Our target is RlbA, a probable ribosome maturation protein from Bacillus subtilis: MANPISIDTEMITLGQFLKLADVIQSGGMAKWFLSEHEVLVNDEPDNRRGRKLYVGDVVEIEGFGSFQVVN

We start from this antibody Fv, numbered sequentially along each chain: VH: QVQLVQSGAEVKKPGSSVKVSCKASGYTFTTYLINWVRQAPGQGLEYLGIINPGGGVLNYNEKFKGRVTITADKSTSTAYMELSSLRSEDTAVYYCARFRLFPRPGLEEEGVWGQGTMVTVSS VL: DVVMTQSPLSLPVTLGQPASISCRSSQSLVSDDSFSFLYWFQQRPGQSPRRLIYQTSNRDSGVPDRFSGSGSGTDFTLKISRVEAEDVGVYYCMQLGEDSSTFGQGTKLEIK

The two are predicted to dock like this:
């Protein structure tokens, strides 16, 4: 079951997503968080802070569960 | 059983370089950060920099930017710190330490430091 | 650079009494687009440093509950509710930021 995360734009980055989903409290934490947690985007490993995410993308974050980008 | 074993003491002349090694064992090398800290005799702790051997993180204390290079070799599970253009005030014990920024209580061993490497810079 | 300033630099305490160490940063550790971690370290005489507190207030594994951390913004505090003989040493705050990291100058805790 994926937690829906609504975006107002066409795209957000994985780093922005982490803050939007309340996984981190500040954008500055993103590079630190991603260095210590495995992330899957659509079932493929991708820990890049700048990874672009679009509506329909599924993000699985180690220790935090699964999220889906929605509008 | 988690260990960080550092290279031995060094005596260096001003203007030269030193490279200290930090060999890790007993855990997955790429899952923890390695930070480098020094302590001059009778003085406080001074941060040098940090690396994630798995990639994505590398930074330095601005004071040492340009003189310090921190690297990691995944094949030997060894981190390195190299300090160039040595001065007498660089005389200190140099430590590597691993830690996790987001530890999980009860699941991670913390507080693992190397034994320290004394570097003496004298003419 | 973020400068971390500790007070006091020397802290004589009677056994069994509380101790409090202050750490102040030259700029907020949390802003719109930045975040720095705040840690506390202990160094007993002749030993390597040991991390006590991570992310301002969380005790590392094996750290006694008489140690507590608090604070936000620029002002942070380490408290020891009842000082024991084994607590003698130097205590450092540290900020770990995206671009660089810095220690405070240390607070030497002694039994008087």
């Amino acid at each position: 079951m994926a937690n829906p995360i609504s975006i107002d734009t066409e795209m957000i980055t994985l780093g922005q997503f982490l803050k939007l989903a309340d996984v981190i409290q500040s954008g500055g934490m993103a590079k630190w968080f991603l260095s210590e947690h495995e992330v899957l985007v659509n079932d493929e490993p991708d820990n890049r802070r700048g990874r672009k995410l679009y509506v329909g993308d599924v993000v699985e974050i180690e220790g935090f569960g699964s999220f889906q980008v929605v509008n | 059983q988690v260990q960080l074993v550092q290279s031995g003491a060094e005596v260096k002349k001003p203007g030269s370089s030193v490279k200290v090694s930090c060999k890790a064992s007993g855990y997955t090398f790429t899952t923890y950060l390695i930070n480098w800290v020094r302590q001059a005799p009778g003085q406080g702790l001074e941060y040098l920099g940090i690396i994630n051997p798995g990639g994505g993180v590398l930074n330095y204390n601005e004071k040492f930017k340009g003189r310090v290079t921190i690297t990691a070799d995944k094949s030997t599970s060894t981190a390195y710190m190299e300090l160039s253009s040595l001065r007498s005030e660089d005389t200190a014990v140099y430590y590597c330490a691993r830690f996790r920024l987001f530890p999980r209580p009860g699941l991670e061993e913390e507080g693992v430091w190397g034994q320290g490497t004394m570097v003496t810079v004298s003419s | 650079d973020v400068v971390m300033t500790q007070s006091p630099l020397s802290l004589p305490v009677t056994l069994g009494q509380p101790a409090s160490i202050s750490c102040r940063s030259s700029q907020s550790l949390v802003s719109d687009d930045s975040f720095s971690f705040l840690y506390w370290f202990q160094q007993r005489p002749g030993q390597s440093p040991r991390r006590l507190i991570y992310q301002t207030s969380n005790r590392d594994s094996g750290v006694p509950d008489r140690f507590s951390g608090s604070g936000s913004g620029t002002d942070f505090t380490l408290k020891i509710s009842r000082v024991e003989a084994e607590d003698v040493g130097v205590y450092y705050c540290m900020q770990l930021g995206e671009d660089s990291s810095t220690f405070g100058q240390g607070t030497k805790l002694e039994i008087k």

The site centers on a target helix. Hydrophobic side chains from both antibody chains surround its Trp32, while the third heavy-chain loop holds its Glu36. Every structure and outcome here is computed rather than measured, so real binding may differ.

## Variant 1: two arginines

With heavy-chain R100N/R104T, the binder's predicted hold loosens. Heavy-chain Arg100 had made a salt bridge and a hydrogen bond with target Glu36, while Arg104 only grazed target Glu62. Losing positive charge beside these acids may hurt, but the variant cannot be placed reliably enough to tell. We keep the starting design.

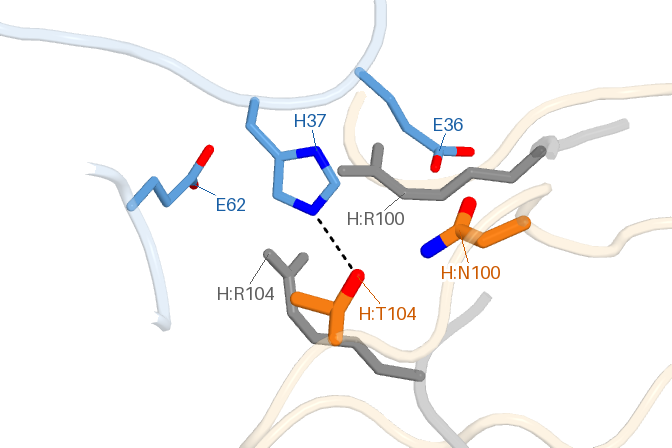
Heavy-chain R100N/R104T near target Glu36, His37 and Glu62, with old side chains gray, new ones orange and target residues blue. Only one of the repeated predictions is pictured each time, with dashes for its possible hydrogen bonds; the discussion ignores those that don't recur across predictions.

## Variant 2: three serines and an arginine

With heavy-chain T31S/N52S/G54R and light-chain D32S in place, the binder is predicted to outperform the starting design. Heavy-chain Arg54 brushes target residues 34 to 38 and Asn47, a reach glycine lacked. Heavy-chain Ser52 gives up asparagine's hydrogen bond to the target Ser35 backbone, and the other new serines make no lasting contact. Arginine may suit this acidic stretch, though no edit is isolated. This becomes our working design.

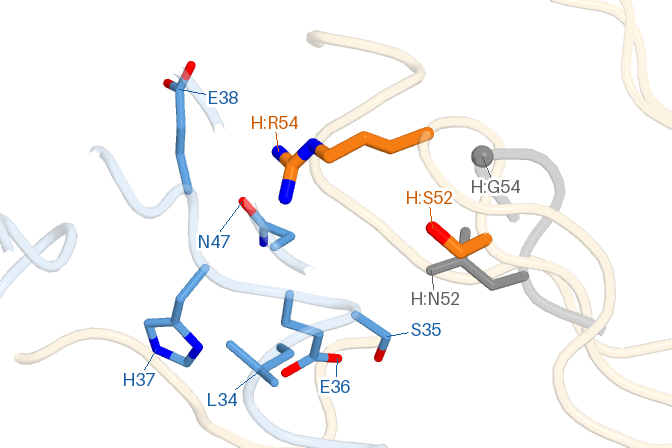
Heavy-chain N52S/G54R beside target Leu34 through Glu38 and Asn47.

## Variant 3: asparagine at 52

Under heavy-chain S52N/F99I/E109Q, the modelled interface becomes neither stronger nor weaker. Heavy-chain Asn52 recovers its bond to target Ser35, but heavy-chain Ile50 slips off target Trp32, perhaps cancelling the gain. The other edited positions contribute little contact either way. We leave these edits behind.

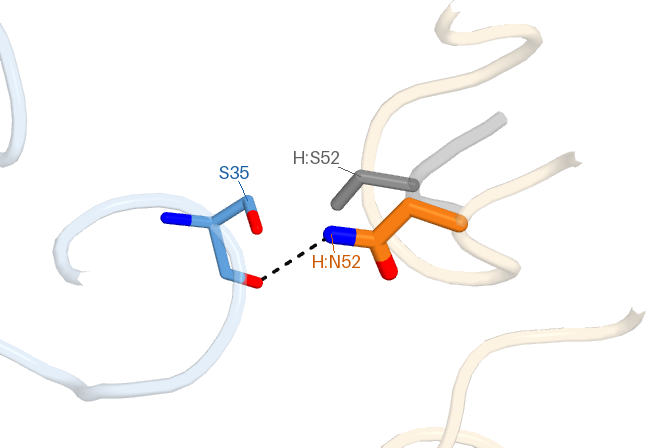
Heavy-chain S52N beside target Ser35.

## Variant 4: two hydroxyl groups

For binding, heavy-chain L58T/F99Y is predicted to be harmful. Heavy-chain Leu58 had rested against target Lys31, Trp32 and Ser35; the smaller threonine keeps only the backbone hydrogen bond to Lys31. Heavy-chain Tyr99, like phenylalanine, just grazes target Glu36. The lost packing may matter in this setting, and the working design stands.

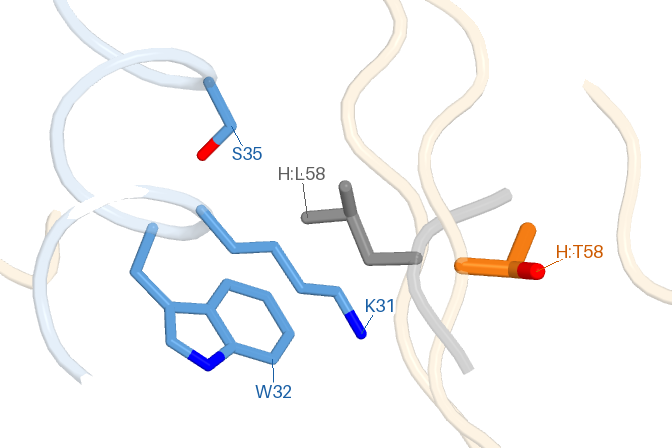
Heavy-chain L58T beside target Lys31, Trp32 and Ser35.

## Variant 5: threonine with another partner

The short version for heavy-chain L58T/E108L: we expect slightly worse binding. Heavy-chain Thr58 now only skims target Lys31 and Trp32, losing both the packing and the backbone bond. Heavy-chain position 108 has no steady contact before or after. Neither edit is adopted here.

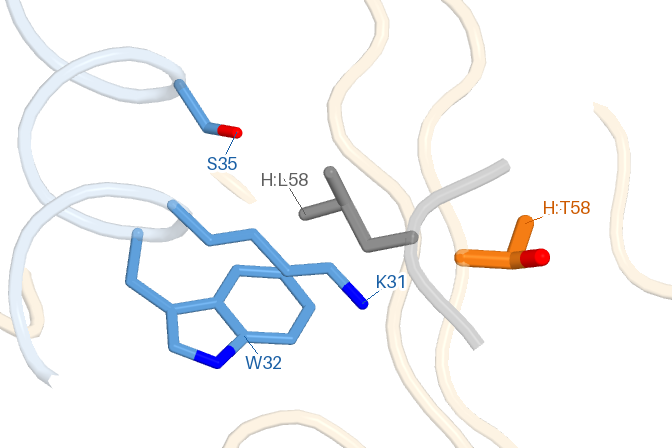
Heavy-chain L58T with target Lys31, Trp32 and Ser35.

## Variant 6: two amides and a valine

The variant with heavy-chain L58Q/F99N and light-chain L96V is expected to bind slightly more weakly than the working design. Heavy-chain Gln58 hardly reaches target Trp32, and the shorter light-chain Val96 loses leucine's contact with that ring. Heavy-chain position 99 stays marginal. Thinner cover around the tryptophan is a plausible cause, and we keep the working design.

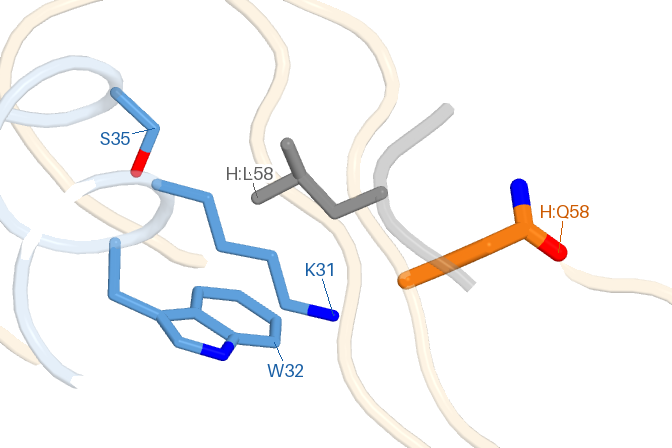
Heavy-chain L58Q beside target Lys31, Trp32 and Ser35.

## Variant 7: changing the aromatics

With heavy-chain L58W/F102Y and light-chain F35L, the predicted hold loosens sharply. Heavy-chain Phe102 had nestled among target Met29, Trp32, Phe33 and His37, while light-chain Phe35 covered target Gly28 and Met29. A hydroxyl in that largely nonpolar pocket, a lost ring, or extra bulk at heavy-chain 58 could each hurt. No reliable structure emerges to separate them, and we drop all three.

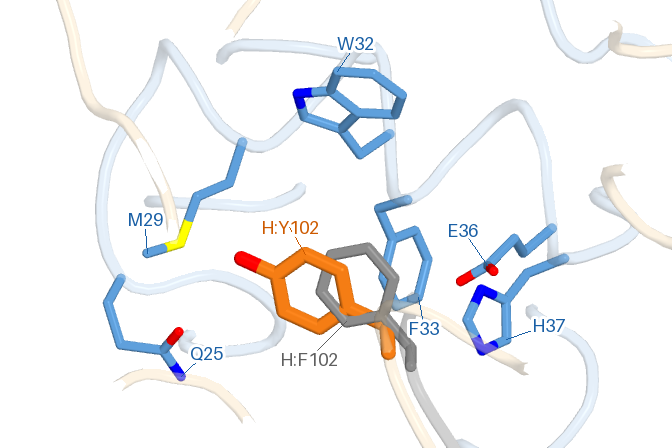
Heavy-chain F102Y among target Gln25, Met29, Trp32, Phe33, Glu36 and His37.

## Variant 8: isoleucine at 104

With heavy-chain S52N/R104I and light-chain S36A/G97S in place, the binder roughly matches the working design in predicted binding. Heavy-chain Ile104 lies against target His37, Glu62 and Gly63, where arginine had only brushed Glu62. Heavy-chain Arg100 trades its hydrogen bond with target His37 for a salt bridge with Glu62. The other edited residues touch little or nothing, and no edit carries forward.

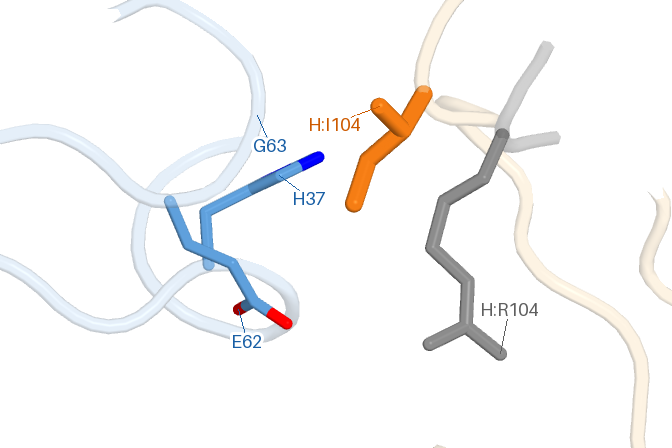
Heavy-chain R104I beside target His37, Glu62 and Gly63.

## Variant 9: charges in place of leucines

Under heavy-chain F99Y/L107E and light-chain L96R, the modelled interface becomes stronger. The edited residues' contacts don't explain it: light-chain Arg96 touches target Trp32 less than leucine did, heavy-chain Tyr99 still grazes target Glu36, and heavy-chain Glu107 makes no steady contact. The effect may be indirect, since heavy-chain Arg104 now packs against and hydrogen-bonds to target His37. All three edits enter the working design.

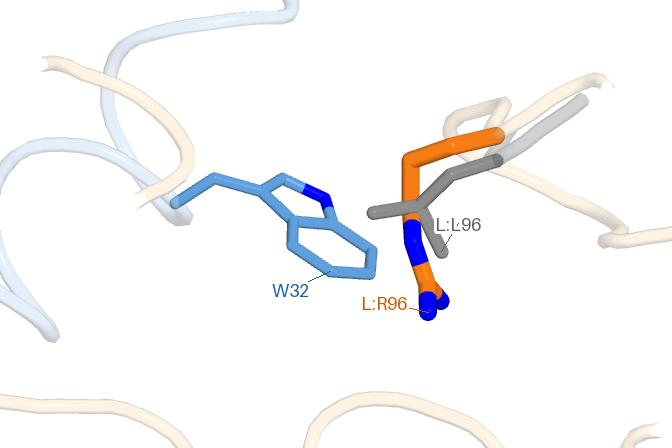
Light-chain L96R beside target Trp32, with the old binder laid onto the new pose.

## Variant 10: leucines at 50 and 100

Heavy-chain I50L/S52N/Y99F/R100L is predicted to harm binding. In the heavy chain, Leu50 still covers target Trp32, but Asn52 loses the bond serine was now making to the target Ser35 backbone, and Phe99 drifts from target Glu36. Heavy-chain Leu100 meets target Glu36 instead of His37, and a purely nonpolar group may suit that acid poorly. The working design stays.

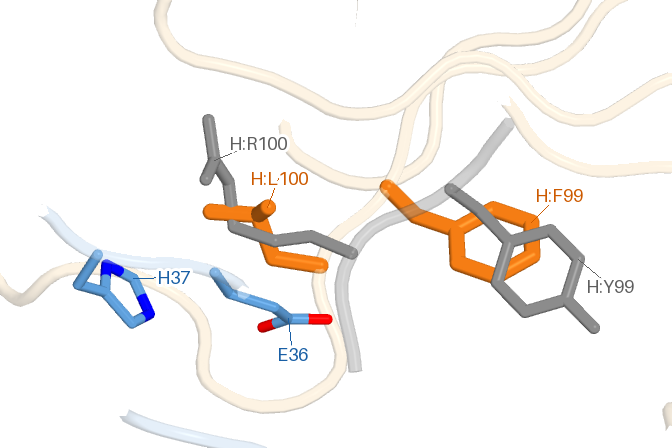
Heavy-chain Y99F/R100L near target Glu36 and His37.

## Variant 11: positions 58 and 108

The short version for heavy-chain L58T/E108L on the current working design: we expect better binding. Heavy-chain Thr58 again sheds leucine's packing, and Leu108 has no steady contact. Nearby, though, heavy-chain Ser52 gains a hydrogen bond to target Ser35, heavy-chain Arg54 settles against that serine, and heavy-chain Val57 meets target Trp32.

Notice that this same pair was slightly unfavorable in variant 5. The edits from variant 9 apparently change how it is accommodated. This time we carry both forward.

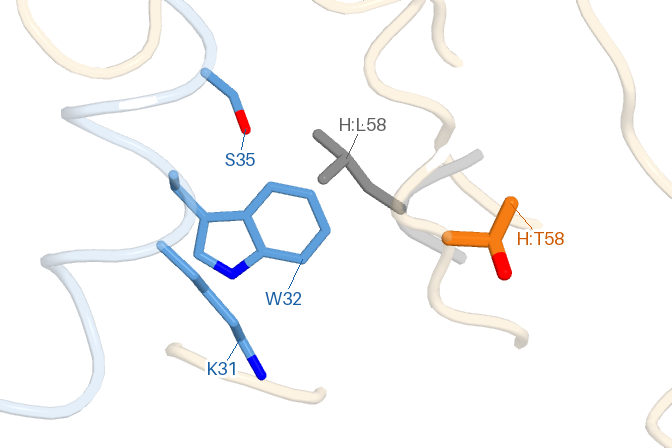
Heavy-chain L58T near target Lys31, Trp32 and Ser35.

## Variant 12: replacing three arginines

The variant with heavy-chain R54G/R100H/R104I and light-chain T56I is expected to bind on par with the working design. Heavy-chain Ile104 forfeits arginine's hydrogen bonds and its salt bridge to target Glu62, yet still covers target His37, Gly63 and Phe64. Heavy-chain His100 stays against target Glu36, heavy-chain Gly54 largely releases target Ser35, and light-chain 56 remains off the interface. The retained packing may be enough. We keep the arginines.

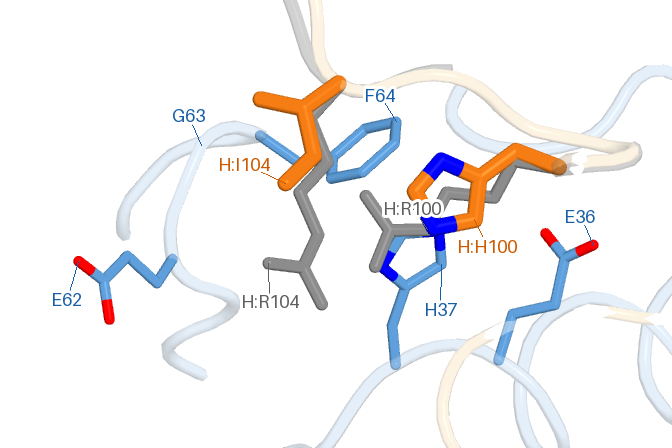
Heavy-chain R100H/R104I beside target Glu36, His37, Glu62, Gly63 and Phe64.

## Variant 13: positions 57, 101 and 105

With heavy-chain V57L/L101N/P105W, the computed hold loosens. Heavy-chain Trp105 reaches beyond target Phe64 to Val23 and Phe67, and heavy-chain Leu57 adds target Lys31. But heavy-chain Asn101 exchanges leucine's packing on target Trp32 for another hydrogen bond to Glu36. Losing that nonpolar contact may outweigh the additions, and none is kept.

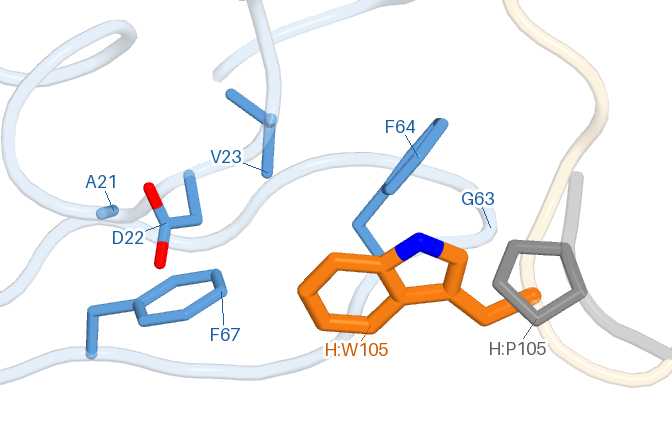
Heavy-chain P105W near target Ala21, Asp22, Val23, Gly63, Phe64 and Phe67.

## Variant 14: neighbors at 103 and 104

With heavy-chain P103M/R104H in place, the binder is predicted to fall far short of the working design. Heavy-chain His104 holds target Gly63 and Phe64 but loses Glu36, His37 and Glu62. Isoleucine was tolerated here without a salt bridge, so lost charge alone is an unlikely explanation. Losing target His37 may matter, as may losing proline's rigidity, although heavy-chain 103 only skims target Phe64 either way. We discard both edits.

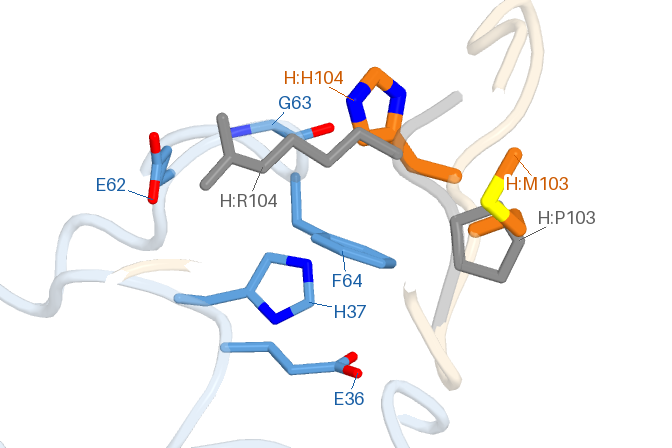
Heavy-chain P103M/R104H beside target Glu36, His37, Glu62, Gly63 and Phe64.

## What this target wants

The best design is variant 11, predicted to bind far better than the start. It carries heavy-chain T31S/N52S/G54R/L58T/F99Y/L107E/E108L and light-chain D32S/L96R.

Here is its sequence: VH: QVQLVQSGAEVKKPGSSVKVSCKASGYTFTSYLINWVRQAPGQGLEYLGIISPRGGVTNYNEKFKGRVTITADKSTSTAYMELSSLRSEDTAVYYCARYRLFPRPGELEEGVWGQGTMVTVSS VL: DVVMTQSPLSLPVTLGQPASISCRSSQSLVSSDSFSFLYWFQQRPGQSPRRLIYQTSNRDSGVPDRFSGSGSGTDFTLKISRVEAEDVGVYYCMQRGEDSSTFGQGTKLEIK

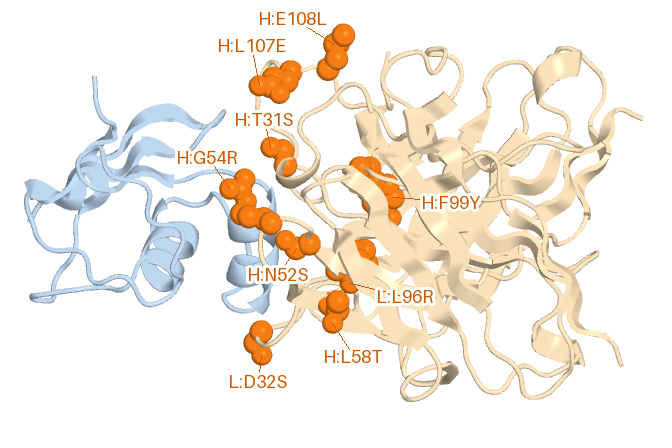
The final complex, with the target pale blue, the binder pale orange and side chains that differ from the start as orange spheres.

The predictions favor a hydrophobic collar around target Trp32, built from heavy-chain Leu33, Ile50, Val57, Leu101 and Phe102. Beside it, light-chain Phe35 and Phe37 lay aromatic rings over the target's Gln25 and Met29 patch. Light-chain Glu98 hydrogen-bonds to target Ser26, and light-chain Asp99 pairs with target Lys31.

Farther along the helix, they favor polar partners: heavy-chain Ser52 and Arg54 at target Ser35, and arginine or histidine at heavy-chain 100 beside target Glu36. Heavy-chain 104 appears to want a side chain that reaches target His37 and the loop around Gly63, as arginine and isoleucine do.

They disfavor combinations that put polar groups at heavy-chain 101 or 102, asparagine or leucine at heavy-chain 100, or methionine and histidine at heavy-chain 103 and 104. Those edits all came in groups, so individual blame is an inference, and as heavy-chain L58T/E108L shows, the same edits can help or hurt predicted binding depending on the rest of the antibody.